The target is the Abortive infection protein-like C-terminal domain-containing protein from Micrococcales.

Target sequence: MGNRCVGVLEALSAHVYDPAVHCPPGATVPPVDRTDIRIGAYIDQRLPGKSNEELRGLTKKASALSHKMKHSPKADRTTTGITADAVILLANILRRLEDG

Starting nanobody, numbered sequentially along the chain: QVQLVESGGGLVQAGGSLRLSCAASGRTDSIRLMGWFRQAPGKEREFVAAINWRSGYTYYADSVKGRFTISRDNAKNTVYLQMNSLKPEDTAVYYCAALLGPRPGRSNSEYYDYWGQGTQVTVSS

This is the structural model for those sequences.
């Protein structure tokens, strides 16, 4: 479960994150395993303004939970299951933003 | 519609420290990233440090890593640049810059939308 979530998060991050857009010129690009930072930057750019506050917040929290769990392998079954669902939700949200 | 005001510059001896501040005002709700640049006489403006406004993630130029620390105070809409172990090569005008949220169809080649007036930092040997 954990390795599959890591692979999915990194694939989602690589798909939406563009260093030319999301990384300041002259700076080192955030590491590929900081998917929370990479996806968060995309979300901030794609979902601007107060009208998107709830959706942006939901998406960023799903990303943050998923990132936190890949570094906390001793979580109980309930938390692990909810985190897997959060990864799926994140993937679906990002797919819909891309199609829109 | 965003105003950036730098403060904290001055003259300091090599090895010393200074703390720069950049207060943002106006329509700050769309700020994505705040950063510091510097420009020495006869040189191009160069990136120093930046902080992601919402996440707090920090970026640094290699020349300042380990010596400079960028931080933020969201309650005051202010970013700080703590500069330690200053060298004469750090002498420059330091500018604060802000990147706001995107507009539909806008090219991402236009990175920073607002700039401060600059504050002089002079490091004597």
């Amino acid at each position: 479960m954990g390795n599959r979530c890591v692979g999915v998060l990194e694939a989602l991050s690589a798909h939406v994150y563009d260093p030319a857009v999301h990384c300041p010129p002259g700076a080192t690009v955030p590491p590929v395993d900081r998917t929370d930072i990479r996806i968060g930057a995309y979300i901030d750019q794609r979902l601007p303004g107060k009208s998107n506050e709830e959706l942006r917040g939901l998406t960023k929290k799903a990303s943050a939970l998923s990132h936190k769990m890949k570094h906390s392998p001793k979580a109980d079954r309930t938390t692990t299951g909810i985190t897997a669902d959060a990864v799926i939700l994140l993937a679906n949200i990002l797919r819909r933003l891309e199609d829109g | 519609q965003v105003q950036l005001v730098e403060s904290g510059g001055g003259l300091v001896q090599a090895g010393g420290s200074l703390r720069l501040s950049c207060a943002a005002s106006g329509r700050t709700d769309s700020i994505r990233l705040m950063g510091w640049f510097r420009q020495a006489p006869g040189k191009e403006r160069e990136f120093v440090a930046a902080i992601n406004w919402r996440s707090g993630y920090t970026y640094y130029a290699d020349s300042v890593k380990g010596r400079f620390t960028i931080s933020r105070d969201n309650a005051k809409n202010t970013v700080y640049l703590q500069m330690n172990s200053l060298k004469p090569e750090d002498t420059a005008v330091y500018y604060c810059a802000a990147l706001l949220g995107p507009r539909p169809g806008r090219s991402n080649s236009e990175y920073y939308d607002y700039w401060g007036q600059g504050t002089q930092v002079t490091v004597s040997s």

All structures and binding outcomes here are computed predictions, with no experimental measurement behind them.

## Mutant 1: L100G

The complex bearing L100G is predicted to be far looser than that of the parent, here the starting nanobody. Leu100, in the binder's CDR3, has no stable target contact, yet the glycine mutant cannot be placed reliably on the target. Contacts do not explain this, though glycine may make the loop too flexible.

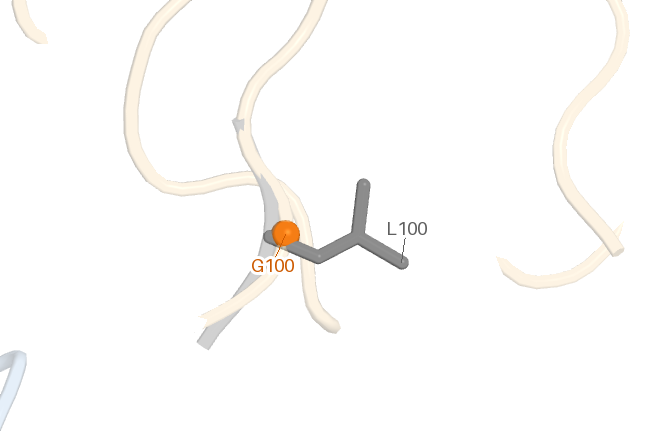
L100G on the parent's pose, with the old residue gray and the new one orange; target residues, otherwise blue, are too distant to appear. Only one of the repeated predictions is pictured each time, with dashes for its possible hydrogen bonds; a bond that most other predictions lack is treated as absent in the text.

## Mutant 2: R54S+Y57W+Y112F

In the modelled complex, R54S+Y57W+Y112F binds far less favorably than the parent. In the parent's CDR2, Arg54 lies near the like-charged target Arg56, and Tyr57 rests against target Pro30 and Ile37. CDR3 Tyr112 only grazes target Pro24. Serine should relieve the repulsion, but no dependable binding mode emerges, and the loss cannot be assigned to any one substitution.

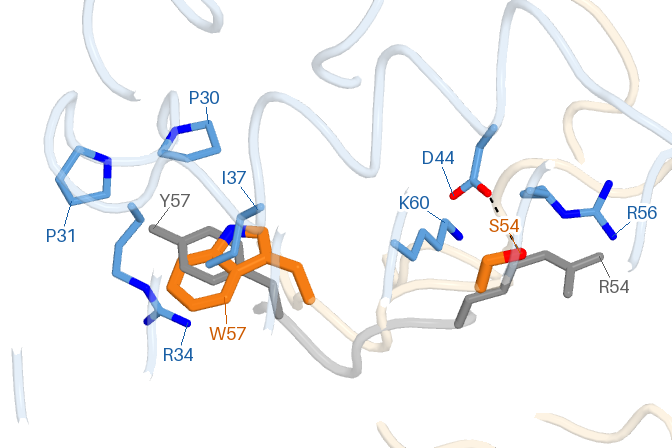
Y57W and R54S, with target residues including Pro30, Ile37, Asp44 and Arg56.

## Mutant 3: R106T

Introducing R106T is expected to lower binding sharply. CDR3 Arg106 makes no lasting contact with the target, so no lost interaction accounts for the mutant's uncertain placement. An indirect effect on loop shape is possible.

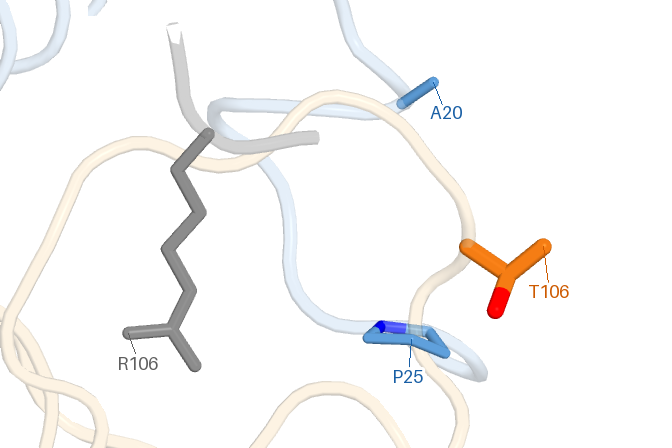
R106T on the parent's pose, with target Ala20 and Pro25.

## Mutant 4: Y57V

The prediction classes Y57V as strongly affinity-reducing. Binder Tyr57 covers target Pro30 and Ile37, whereas the valine mutant has no well-defined position. Valine is also hydrophobic, but it is short and branches next to the backbone, so it probably cannot reach across this nonpolar patch.

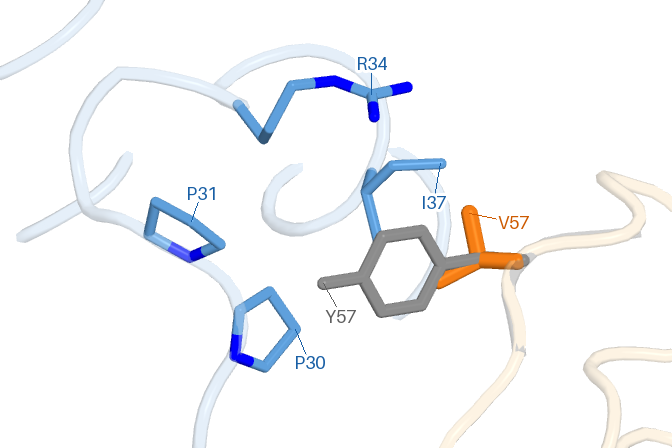
Y57V on the parent's pose, with target Pro30, Pro31, Arg34 and Ile37.

## Mutant 5: R32E+Y59V+P102R

With R32E+Y59V+P102R, predicted binding moves steeply downward. The parent's CDR1 Arg32 lies against target Asp44 and Gln45, and its CDR2 Tyr59 spans target Cys23, Pro24, Ala27 and Pro30. CDR3 Pro102 brushes target Gln45 and Pro48. The mutant finds no convincing fit. Placing glutamate near an aspartate and removing a broad aromatic ring are both plausible costs, but neither is tested alone.

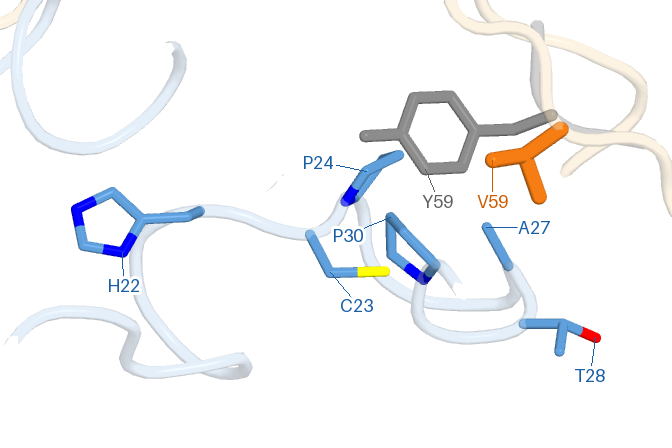
Y59V on the parent's pose, with target residues including Cys23, Pro24, Ala27 and Pro30.

## Mutant 6: A50V+N52D+Y112L

Following A50V+N52D+Y112L, the nanobody is predicted to bind much more weakly. Binder Ala50 (CDR2) and Tyr112 only skim target Pro24, and binder Asn52 (CDR2) just reaches target Asp44. The new aspartate might repel that carboxylate, but the mutant's orientation is too uncertain to tell. The starting nanobody remains the parent.

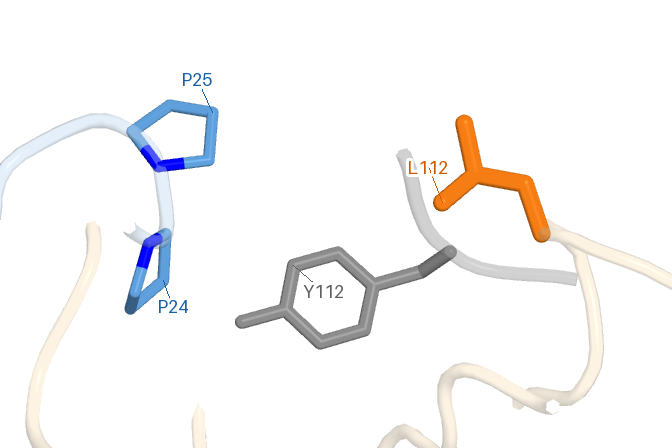
Y112L on the parent's pose, with target Pro24 and Pro25.

## Mutant 7: R32G+R54Y+Y57L

The complex bearing R32G+R54Y+Y57L is predicted to be about as tight as the parent's, although the binder shifts. Its Gly32 gives up the contacts with target Asp44 and Gln45. Its Tyr54 removes the positive charge near target Arg56 and meets target Gly49 and Lys50, while its Leu57 keeps target Ile37 and trades Pro30 for Ala41.

Elsewhere, binder Ser55 gains a hydrogen bond to target Asp44, and binder Tyr111 loses one to the backbone of target Val21. Gains and losses appear to cancel, and the parent is kept.

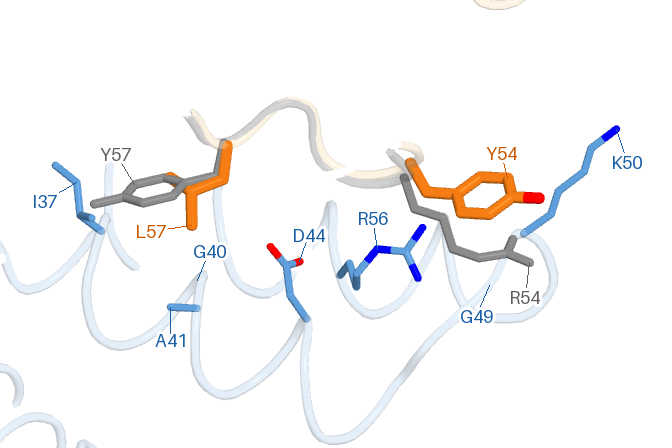
Y57L and R54Y with the parent laid onto the new pose, near target Ile37, Ala41, Gly49 and Lys50.

## Mutant 8: L33M+R106T+N108P

In the modelled complex, L33M+R106T+N108P binds more favorably and becomes the new parent. CDR1 Met33 sits against target Pro24, as leucine did. In CDR3, Pro108 reaches target Pro25 where asparagine had no regular partner, and Thr106 stays unengaged. Binder Asp29 also gains a hydrogen bond to the backbone of target Lys50.

Proline may both add nonpolar contact and stiffen the loop, but the gain belongs to the set. Notice that R106T, very damaging alone, is carried forward: a substitution's effect can depend on its company.

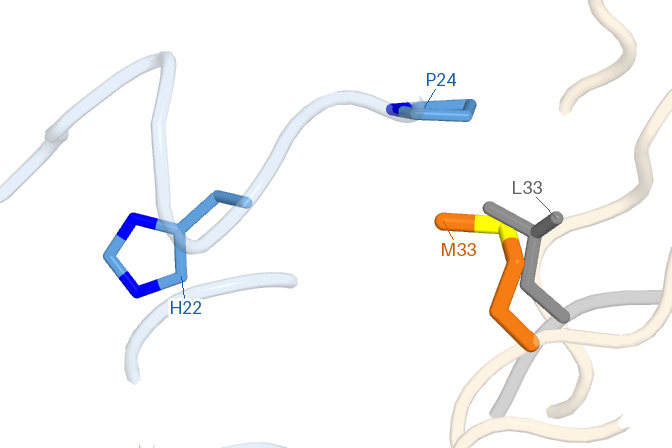
L33M, with target His22 and Pro24.

## Mutant 9: D29K

Introducing D29K is expected to lower binding greatly. CDR1 Asp29 hydrogen-bonds to the backbone of target Lys50, and with lysine no reliable complex is found. A carboxylate can accept a hydrogen bond from a backbone amide. Lysine cannot, and it may also be repelled by the target's lysine.

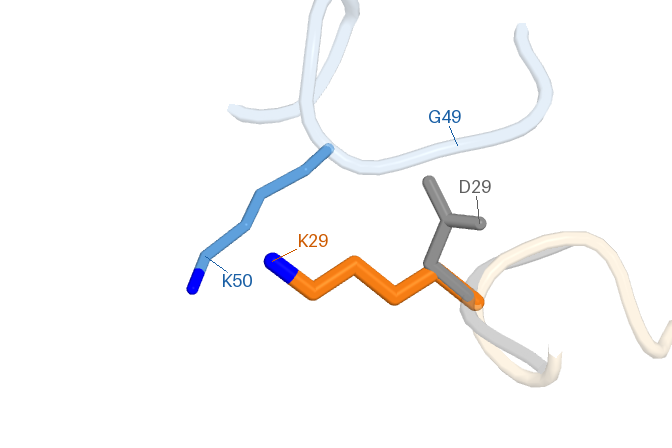
D29K on the parent's pose, with target Gly49 and Lys50.

## Mutant 10: Y111G

Y111G is computed to be strongly affinity-reducing. CDR3 Tyr111 lies across target Val21, Pro24 and Pro25 and hydrogen-bonds to the backbone of that valine. Glycine supplies neither ring nor hydroxyl, which probably explains why the mutant has no settled place on the target.

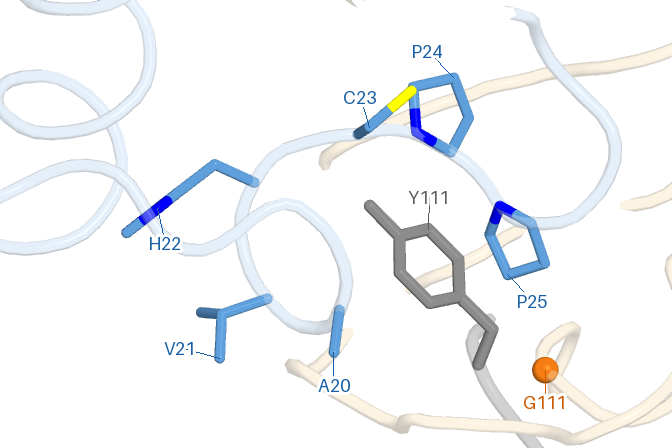
Y111G, with the target segment from Ala20 to Pro25.

## Mutant 11: R54W

With R54W, predicted binding moves upward, and this mutant becomes the parent. Binder Arg54 touches target Asp44 and Arg56, bringing two positive charges together. Tryptophan keeps both contacts, extends over target Pro48, Gly49 and Lys50, and hydrogen-bonds through its backbone to target Asp44. Binder Ser55 adds a backbone bond to the same aspartate, while binder Tyr57 and Tyr59 lose some packing.

Here a single substitution earns the credit. The likely reason is that a broad, uncharged ring covers more surface while removing the repulsion.

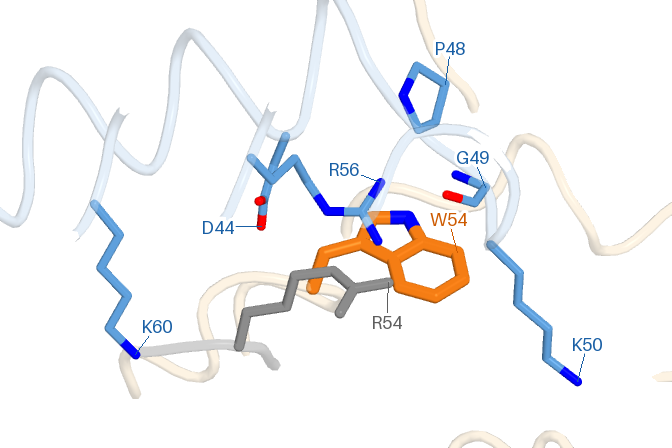
R54W, with target residues including Asp44, Pro48, Gly49, Lys50 and Arg56.

## Mutant 12: D29L+M33Y+Y57I

Following D29L+M33Y+Y57I, the nanobody is predicted to bind more weakly. Its Leu29 loses the backbone hydrogen bond that Asp29 makes with target Gly49 in this parent. Its Tyr33 gains hydrogen bonds to the backbone of target Val21 and His22, and its Ile57 touches target Gly40 as well as Ile37. However, the binder shifts, and its Trp54 no longer lies against target Asp44 or Lys50. The new contacts apparently fail to repay these losses, and the parent stays.

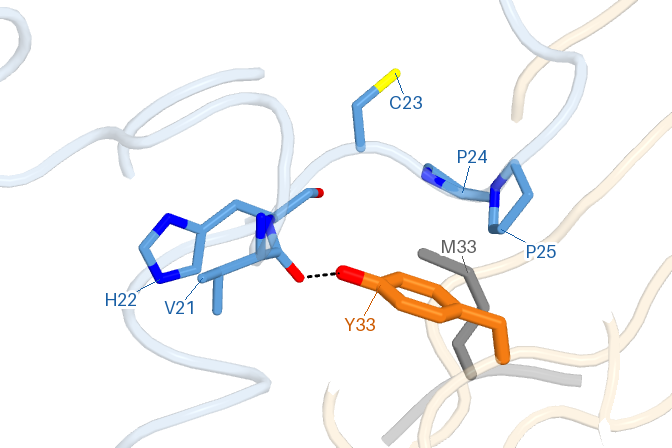
M33Y, with the target segment from Val21 to Pro25.

## Mutant 13: R32H+S55R+L99R

The complex bearing R32H+S55R+L99R is predicted to be tighter, and all three substitutions are carried forward. Binder His32 retains the packing against target Asp44 and Gln45, though not arginine's hydrogen bond to the backbone of target Val21. CDR3 Arg99 grazes that valine, where leucine made no stable contact.

In CDR2, Arg55 gives up serine's side-chain hydrogen bond to target Asp44 but keeps the backbone one. It also reaches target Lys60 and hydrogen-bonds to target Thr59, while binder Trp53 gains a backbone bond to target Asp44. Arginine's longer reach may contribute, but it is not tested in isolation.

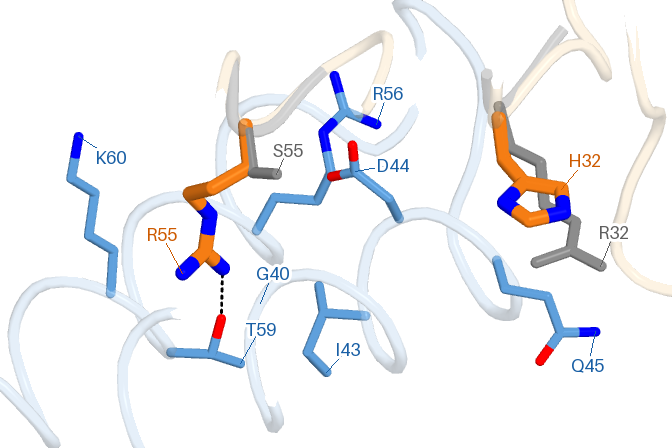
S55R and R32H, with target residues including Asp44, Gln45, Thr59 and Lys60.

## Mutant 14: W54Y

In the modelled complex, W54Y binds about as favorably as the parent. Binder Tyr54 preserves the contacts with target Asp44, Pro48 and Arg56. It exchanges tryptophan's packing against target Gly49 and Lys50 for a hydrogen bond to the glycine's backbone. Either aromatic ring seems to suit the site, and the parent keeps tryptophan.

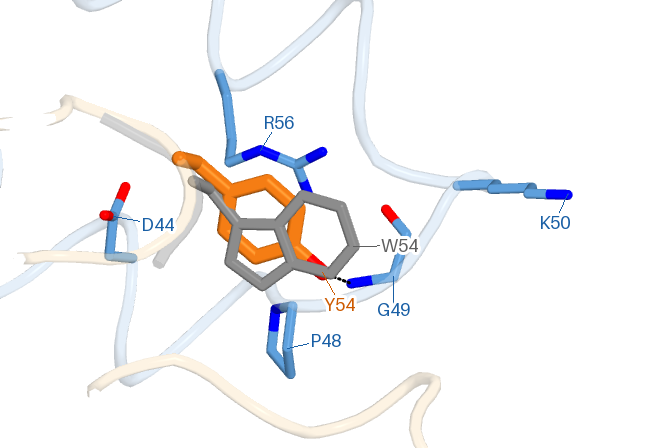
W54Y, with target Asp44, Pro48, Gly49, Lys50 and Arg56.

## Mutant 15: D29I+Y59R+R99L

Introducing D29I+Y59R+R99L is expected to lower binding severely. In the parent, Asp29 hydrogen-bonds to the target backbone at Gly49 and Lys50, Tyr59 covers target Pro24 and Ala27, and Arg99 hardly reaches the target. The mutant yields no trustworthy arrangement. Losing the carboxylate and the ring would fit earlier results, although their separate costs are unknown.

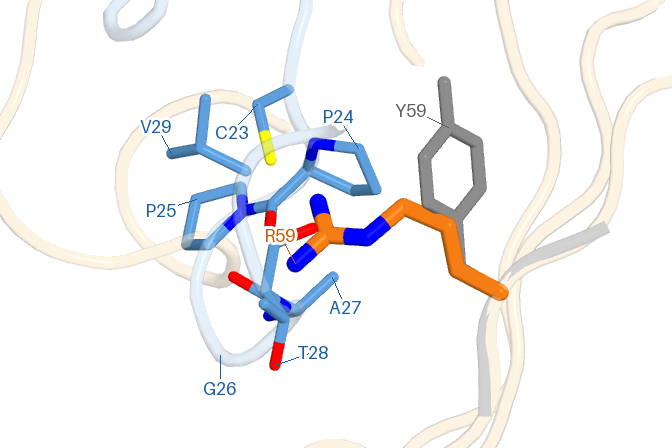
Y59R on the parent's pose, with the target segment from Cys23 to Val29.

## Mutant 16: W54R+R55S+P102R

The prediction classes W54R+R55S+P102R as affinity-reducing. Binder Arg54 covers less than tryptophan and again approaches target Arg56. Binder Ser55 regains its side-chain bond to target Asp44 but loses target Thr59 and Lys60. Binder Pro102 lies against target Arg46 and Pro48, whereas its replacement meets target Gln45 and Arg46, creating another pair of like charges. Repulsion and lost packing probably both contribute.

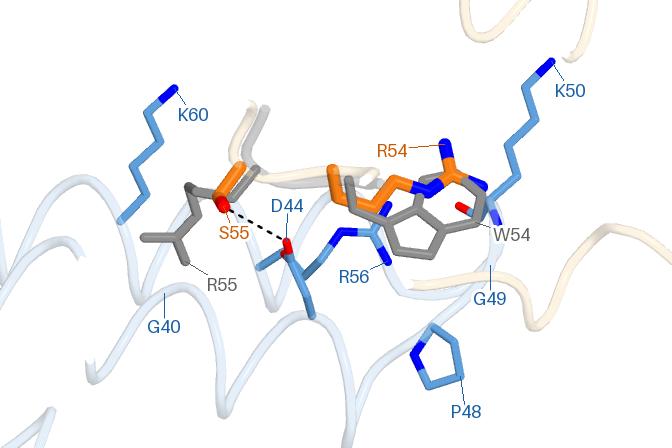
W54R and R55S, with target residues including Asp44, Gly49, Arg56 and Lys60.

## What the target wants

The best design is mutant 13, which carries R32H+L33M+R54W+S55R+L99R+R106T+N108P. Its interface is modelled with confidence, and its predicted binding is far better than that of the starting nanobody.

Final sequence: QVQLVESGGGLVQAGGSLRLSCAASGRTDSIHMMGWFRQAPGKEREFVAAINWWRGYTYYADSVKGRFTISRDNAKNTVYLQMNSLKPEDTAVYYCAARLGPRPGTSPSEYYDYWGQGTQVTVSS

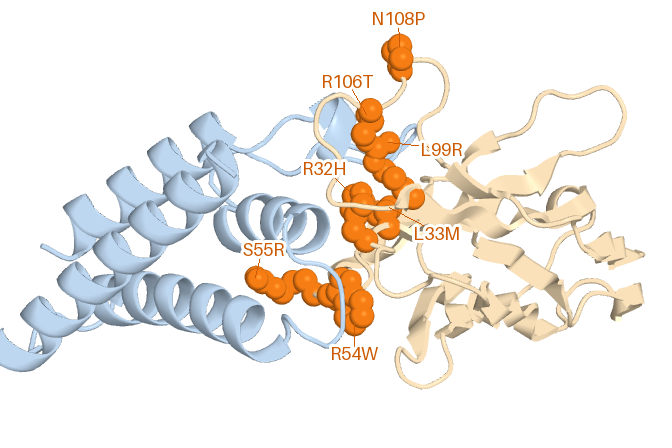
The final complex, with the target pale blue, the binder pale orange and side chains that differ from the start as orange spheres.

The predictions favor aromatic and nonpolar side chains along the target's proline-rich loop around Pro24. Binder Tyr111 has the most direct support, joined by Met33, Ala50, Tyr59 and framework Phe47. Nearby, binder Tyr57 covers target Ile37; valine fares badly there, although leucine is tolerated in one combination.

Around target Asp44, they favor backbone hydrogen bonds from binder positions 53 to 55, with tryptophan or tyrosine at 54. They also favor keeping binder Asp29 beside the target backbone at Gly49 and Lys50. Binder His32, Arg55 and Pro102 fit this region too, though the evidence comes only from combined substitutions.

The predictions disfavor lysine at binder position 29, arginine at 54 and possibly at 102, all near basic target residues. They also disfavor glycine at binder positions 111 and 100, the latter showing that a residue can matter without steadily touching the target.